# Side-chain swaps in a nanobody against a KilA-N domain

The target, KilA-N DNA-binding domain-containing protein from Spiribacter: MNPPGTALYRHRGVDVATLRQLDQWAAAPKGTAFRAFKRCQAGLVEERDFFVEPIDAPSDAAAAALIERLRADGRLYPSSHVAILLSRAACSRLQVMPGSDGR

The starting nanobody, numbered sequentially along its chain: DVQLVESGGGLVQPGGSLRLSCAASESIVRYNQLAWYRQGPGEQRELVAVIFLFDDTEYADSVKGRFTISRDNAKNMVYLLMSNLRPEDTAVYYCNRYRRGPWGQGTQVTVSS

A model of the two together, with the target as the first chain:
Amino acid sequence: MNPPGTALYRHRGVDVATLRQLDQWAAAPKGTAFRAFKRCQAGLVEERDFFVEPIDAPSDAAAAALIERLRADGRLYPSSHVAILLSRAACSRLQVMPGSDGR
Amino acid sequence: DVQLVESGGGLVQPGGSLRLSCAASESIVRYNQLAWYRQGPGEQRELVAVIFLFDDTEYADSVKGRFTISRDNAKNMVYLLMSNLRPEDTAVYYCNRYRRGPWGQGTQVTVSS
């Protein structure tokens, strides 16, 4: 899946995108990318394929700055407690498409 | 990197129950793939259970329906509740991040009549 010209973010030396970005790119309802992530997560390696940053307690100053930028750019749902940050490869593996089940 | 220390092992009769604990040196909220492994005598270490983001779980076929993995983020603890224990569950049990080393000392579980 090729993102439609939307910039990726940089986290820990990796280009990443949020679940909301995947929903936006796919023109899919809220929750579509999340369900795809849950379906795929056993095959994903934390801190290689994705990162988790608690939104109210980011791991360091760089993570805090990223969270603020993601919020300002509308890349996080207001209901989120953590930011799930997916590498390019992980985004491709999720294969987010329009639909209620994240296929 | 987070340190994980196992405890709660012991000697138990077949059919018995035991709860293992894993204490983390730092907050586990950001470590969303946490697991229990075990190594029986002369065997390779094997995955027993993993808890994922938002408390999704997966289990080895040999323990499904008998073991329950859980986490308490406020206490920085991961647990393994083992029920209906069998002699083949005898092993050293380890808590770690999913598909990560290095390993701690583990906690011995011995199921014997």
């Amino acid at each position: 899946m090729n993102p439609p010209g939307t910039a990726l973010y940089r986290h820990r030396g990796v280009d990443v995108a949020t679940l909301r970005q995947l929903d936006q790119w796919a023109a899919a309802p809220k929750g579509t990318a999340f369900r795809a992530f849950k379906r795929c997560q056993a095959g994903l390696v934390e801190e290689r394929d994705f990162f988790v940053e608690p939104i109210d307690a980011p791991s360091d100053a760089a993570a805090a700055a990223l969270i603020e930028r993601l919020r300002a750019d509308g890349r996080l749902y207001p209901s989120s407690h953590v930011a799930i940050l997916l590498s390019r490869a992980a985004c491709s593996r999720l294969q987010v498409m329009p639909g209620s089940d994240g296929r | 990197d987070v340190q994980l220390v196992e405890s709660g092992g012991g000697l138990v009769q077949p059919g018995g129950s035991l709860r293992l604990s894993c204490a983390a040196s730092e907050s586990i909220v950001r470590y969303n793939q946490l697991a229990w492994y075990r190594q029986g005598p002369g065997e390779q270490r094997e995955l027993v259970a993993v808890i994922f983001l938002f408390d999704d779980t997966e289990y080895a076929d040999s323990v499904k329906g008998r073991f329950t993995i859980s986490r308490d983020n406020a206490k920085n603890m991961v647990y393994l509740l083992m029920s209906n224990l069998r002699p083949e569950d005898t092993a050293v049990y380890y808590c770690n991040r999913y598909r990560r080393g290095p390993w701690g000392q583990g906690t011995q579980v011995t199921v014997s009549s």

All structures and outcomes here are computed by comparing modelled complexes, and none is measured.

## 1. Gln33Arg + Arg99Leu

This mutant is predicted to diminish binding. In the parent sequence, CDR1's Gln33 hydrogen-bonds to the target backbone at Gln41, Leu44 and Glu46, and CDR3's Arg99 does so at Ala42. The mutant has no reliable pose, so contacts cannot show which swap is responsible.

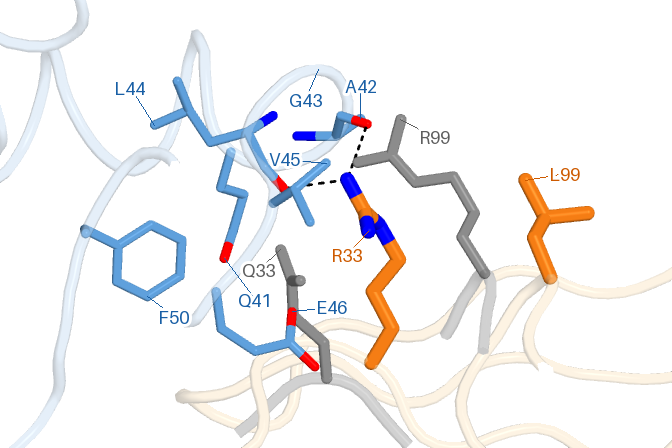
Gln33Arg + Arg99Leu near target Gln41 to Glu46, with old side chains gray, new ones orange and target residues blue. Throughout, dashed lines are the polar contacts of just the one model drawn; a bond that most other predictions lack is treated as absent in the text.

## 2. Glu58Ile + Arg97His

Binding is predicted to diminish with this pair, and the placement becomes uncertain. Glu58 in CDR2 only grazes target Ala42, but Arg97 forms a salt bridge with target Glu47. Histidine, shorter and mostly uncharged, probably cannot replace that link.

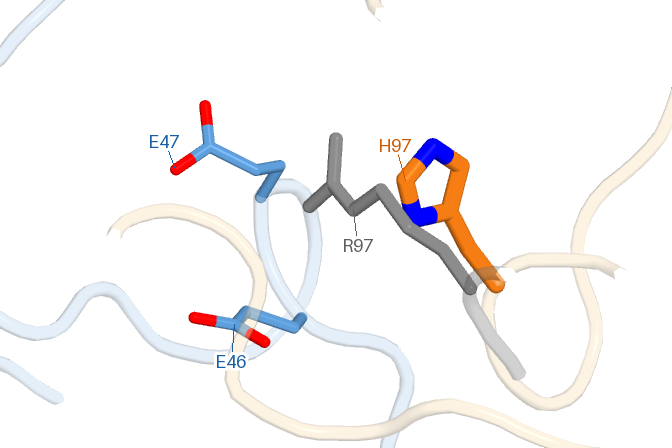
Arg97His beside target Glu46 and Glu47.

## 3. Asp56Glu + Arg99Tyr

These swaps leave predicted binding about unchanged. Glu56 in CDR2 keeps aspartate's salt bridge to target Lys38 and packs against it, but loses the hydrogen bond to Gln41. Tyr99 trades the bond to target Ala42 for packing on Val45. Gains and losses may cancel, and the parent sequence stays.

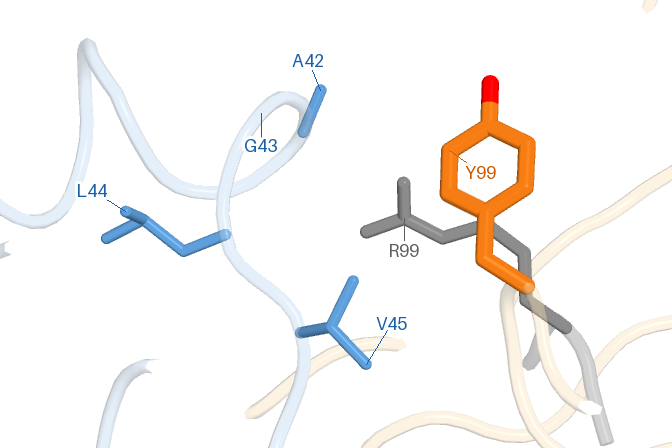
Arg99Tyr beside target Ala42 to Val45.

## 4. Tyr31Phe + Arg97His

The pair is predicted to diminish binding, leaving no dependable pose. Tyr31 in CDR1 merely brushes target Glu46 and Glu47. Removing Arg97's salt bridge, as in mutant 2, is a likelier cause than removing the tyrosine hydroxyl.

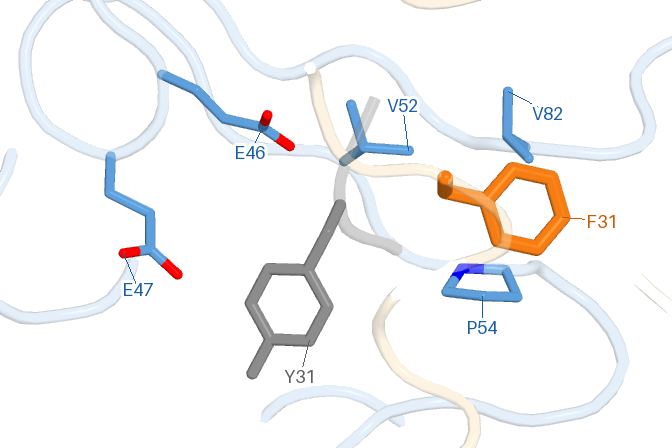
Tyr31Phe, overlaid on the parent's pose, near target Glu46 and Glu47.

## 5. Asp56Thr + Arg99Gln

Together these are predicted to boost binding greatly. Thr56 gives up the salt bridge to target Lys38 and only skims Gln41. Gln99 loses arginine's bond to target Ala42, but rests on Val45 and makes a backbone hydrogen bond to Arg48. A neutral residue may sit more comfortably near that positive charge, though neither swap is tested alone. Both carry forward into the new parent sequence.

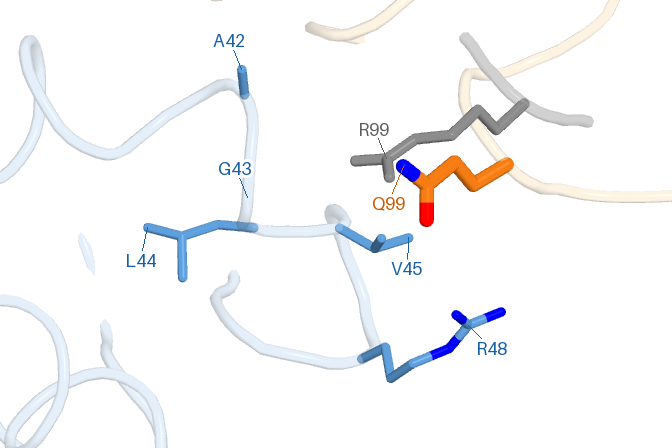
Arg99Gln near target Ala42, Val45 and Arg48.

## 6. Tyr98Phe + Arg100Lys

Predicted binding diminishes sharply with these CDR3 swaps, and no trustworthy pose emerges. Tyr98 packs on target Ala42 and hydrogen-bonds to its backbone, while Arg100 bonds to the backbone of Glu46. Phenylalanine lacks the hydroxyl and lysine has less reach, so either conservative change could break a bond.

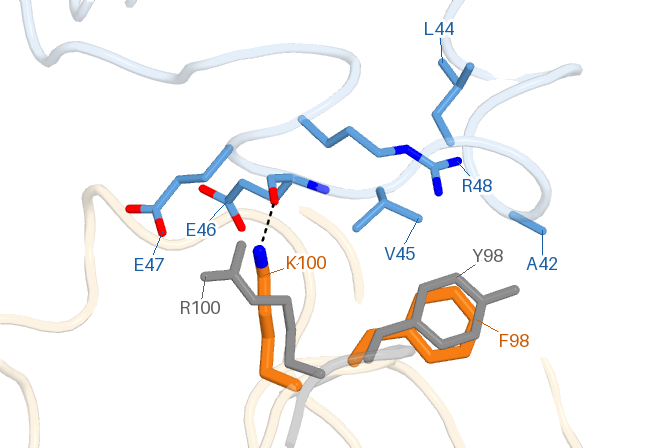
Tyr98Phe + Arg100Lys near target Ala42 and Leu44 to Arg48.

## 7. Gln33Ile + Leu53Thr

This mutant is predicted to diminish binding severely, and its position is unresolved. Isoleucine cannot reproduce Gln33's side-chain hydrogen bonds to the backbone of target Leu44 and Glu46. Leu53 in CDR2 lies against target Phe37, Val52 and Ile84, a greasy patch that small, polar threonine probably covers poorly.

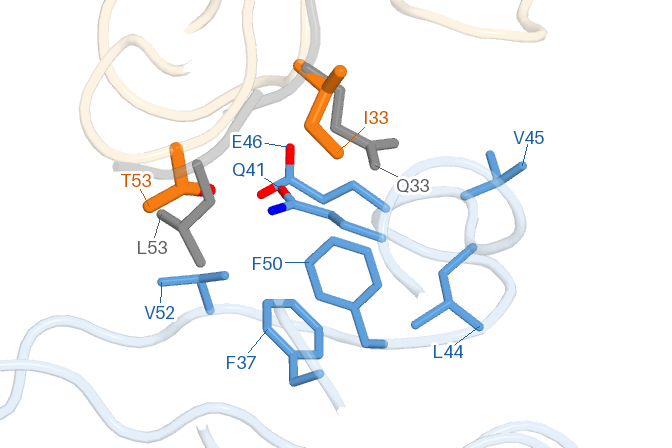
Gln33Ile + Leu53Thr, overlaid on the parent's pose, near target Phe37, Leu44, Glu46 and Val52.

## 8. Leu53Trp + Phe54Met

A steep drop in binding is predicted here, without a credible pose. Leu53 and Phe54 together cover target Phe34, Phe37, Val52 and Ile84. Tryptophan may crowd this surface, and flexible methionine lacks phenylalanine's flat face. Staying hydrophobic is apparently not enough.

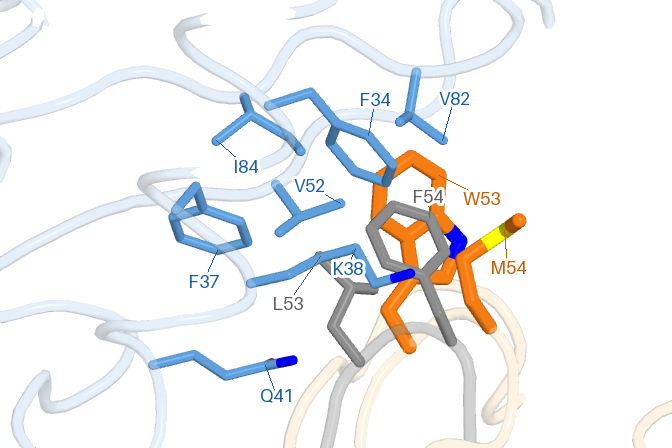
Leu53Trp + Phe54Met near target Phe34, Phe37, Val52 and Ile84.

## 9. Ile28Pro + Phe52Ile

These swaps are predicted to diminish binding strongly, with no settled pose. Ile28 has no consistent target contact, but proline could reshape CDR1. Phe52 in CDR2 rests on target Gln41 and Ala42, where isoleucine, branched close to its backbone, may fit awkwardly.

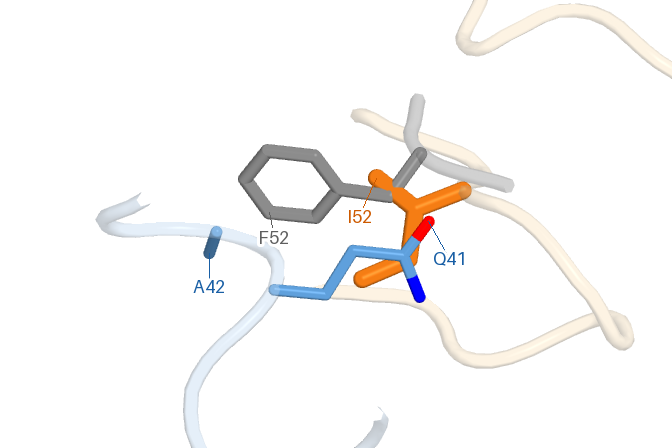
Phe52Ile beside target Gln41 and Ala42.

## 10. Tyr31His + Gln33Ile

Modelled binding diminishes greatly, and the placement is again unreliable. Tyr31 hardly touches target Glu46, whereas Gln33 bonds to the target backbone and packs on Val45, Glu46 and Phe50. With mutant 7, this suggests that position 33 needs a hydrogen-bond donor.

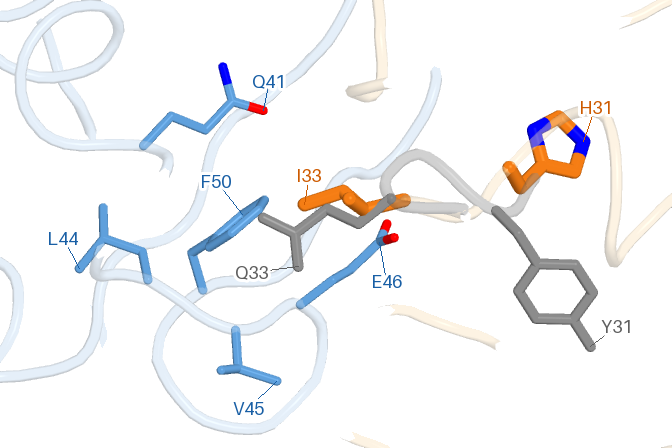
Tyr31His + Gln33Ile, overlaid on the parent's pose, near target Leu44 to Glu46 and Phe50.

## 11. Phe54Lys + Arg97His

The combination is predicted to diminish binding heavily and yields no convincing pose. Lysine puts a charge where Phe54 meets hydrophobic target Phe34 and Ile84. Histidine replaces an arginine that now forms salt bridges with both target Glu46 and Glu47. Either could be costly.

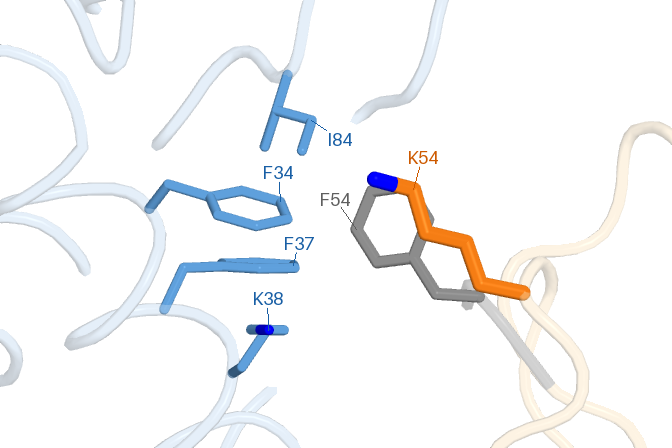
Phe54Lys, overlaid on the parent's pose, near target Phe34, Phe37, Lys38 and Ile84.

## 12. Arg30Lys + Phe54Tyr

Little change in binding is predicted for this pair. Lys30 in CDR1 grazes target Glu46, as arginine does. Tyr54 keeps a ring on target Phe34 but loses Ile84, and Leu53 loses target Val52. The extra hydroxyl seems tolerable, but the parent sequence is retained.

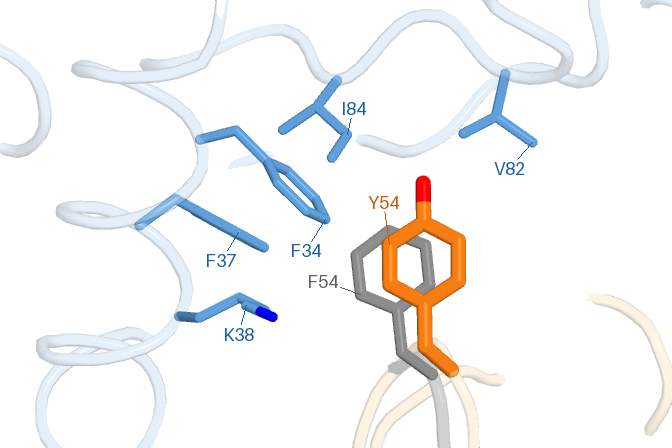
Phe54Tyr near target Phe34, Phe37 and Ile84.

## 13. Leu53Phe + Gln99Ala

This mutant is predicted to diminish binding dramatically. Phe53 keeps leucine's contacts, although neighboring Phe54 loses target Ile84. Ala99 scarcely reaches target Val45 and Arg48, giving up glutamine's packing and backbone bond. Both the shortened side chain and crowding by the new ring could contribute.

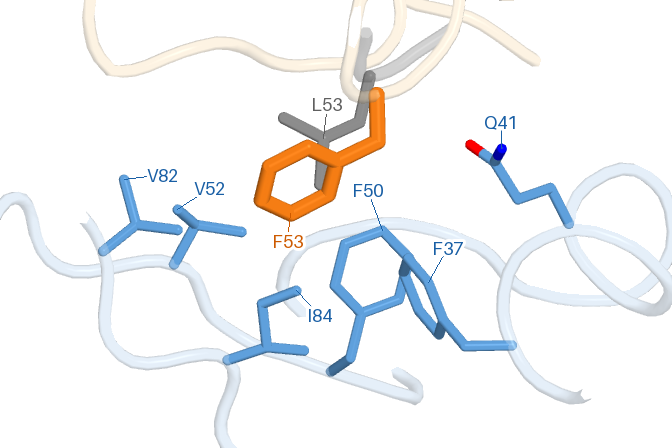
Leu53Phe near target Phe37, Gln41, Val52 and Ile84.

## 14. Phe52Leu

On its own, this swap is predicted to boost binding. Leu52 packs on target Gln41 and Ala42, as phenylalanine does, but its neighbors shift. Leu53 trades target Val52 and Ile84 for Phe50, Phe54 gains target Phe37, and Gln33 gains a backbone hydrogen bond to target Glu46. The smaller side chain may let the loops settle better, without the near-backbone branching of mutant 9's isoleucine. Leu52 joins the parent sequence.

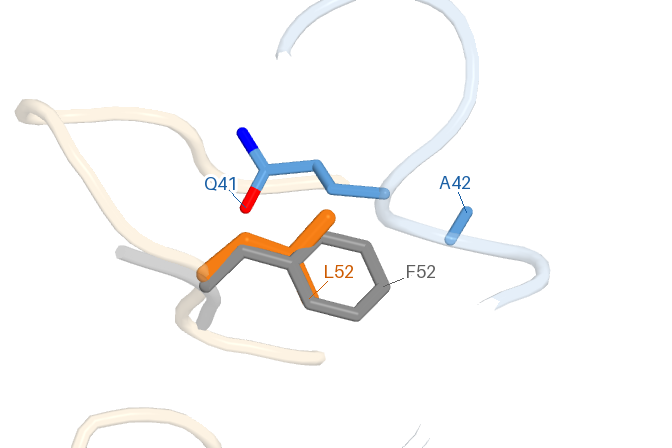
Phe52Leu beside target Gln41 and Ala42.

## 15. Phe54Trp + Glu58Met

Binding is predicted to diminish with these swaps. Trp54 keeps target Phe34, Phe37 and Ile84 and trades Val82 for Lys38, while Met58 packs on the Ala42 that glutamate only grazes. Leu53 moves from target Phe50 to Val52, and Arg100 gains a salt bridge to target Glu47. These contacts do not readily explain the decline.

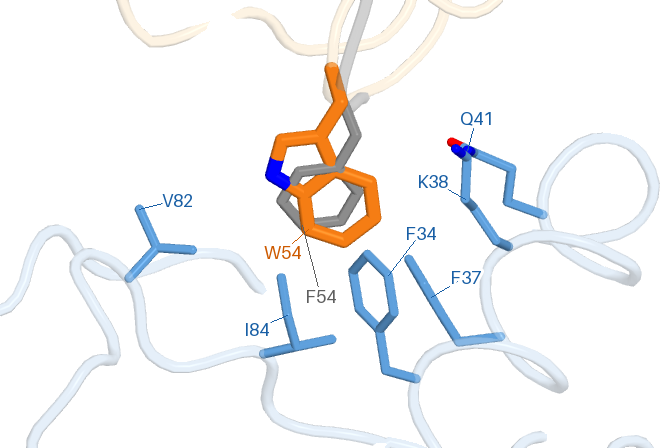
Phe54Trp near target Phe34, Phe37, Lys38, Val82 and Ile84.

## 16. Gln33Arg + Thr56Gln

This pair is predicted to boost binding. Arg33 hydrogen-bonds to the backbone of target Gln41 and Leu44, still packs on Phe50 and adds a salt bridge with Glu46. Gln56 reaches farther than threonine, packing on target Lys38 and bonding to its backbone and to Gln41. Elsewhere, Arg100 gains a salt bridge to target Glu47, while Asn32 loses a backbone bond to target Glu46.

Either swap may supply the gain, and both are kept. Gln33Arg also appears in mutant 1, so that decline may reflect Arg99Leu or the different parent sequence.

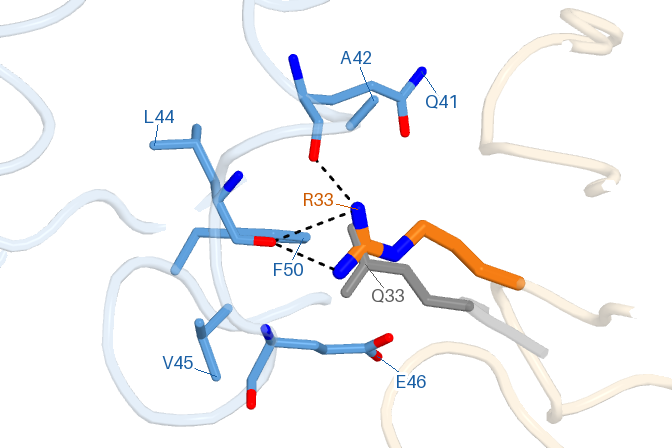
Gln33Arg near target Gln41, Leu44, Glu46 and Phe50.

## What the predictions favor

The best design overall is mutant 16: DVQLVESGGGLVQPGGSLRLSCAASESIVRYNRLAWYRQGPGEQRELVAVILLFDQTEYADSVKGRFTISRDNAKNMVYLLMSNLRPEDTAVYYCNRYQRGPWGQGTQVTVSS

It differs from the start by Gln33Arg + Phe52Leu + Asp56Gln + Arg99Gln, has a confidently modelled interface and is predicted to bind far better.

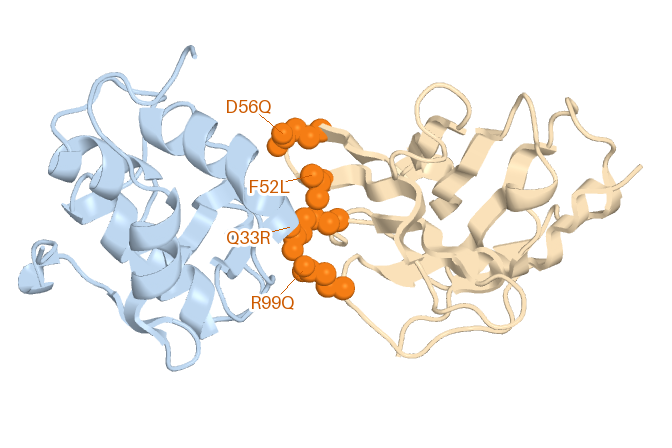
The final complex, with the target pale blue, the binder pale orange and side chains that differ from the start as orange spheres.

On the target's hydrophobic patch of Phe34, Phe37, Phe50, Val52, Val82 and Ile84, the predictions favor binder Leu53 and Phe54, with Tyr54 tolerated. Beside them, leucine at 52 suits target Gln41 and Ala42 better than phenylalanine does.

The exposed target backbone from Lys38 to Glu46 favors hydrogen-bond donors: binder Arg33, Gln56 and Tyr98. Target Glu46 and Glu47 pair with binder Arg33 and Arg100, and neutral Gln99 rests on target Val45. A salt bridge to target Lys38 appears dispensable.

The predictions argue against isoleucine at binder position 33, larger rings or threonine at 53, lysine or methionine at 54, and alanine at 99. They also favor keeping Arg97, since every mutant with histidine there fares worse, although it is not among the final interface's main contacts. All of these warnings come from paired swaps, so the blame at any one position remains an inference.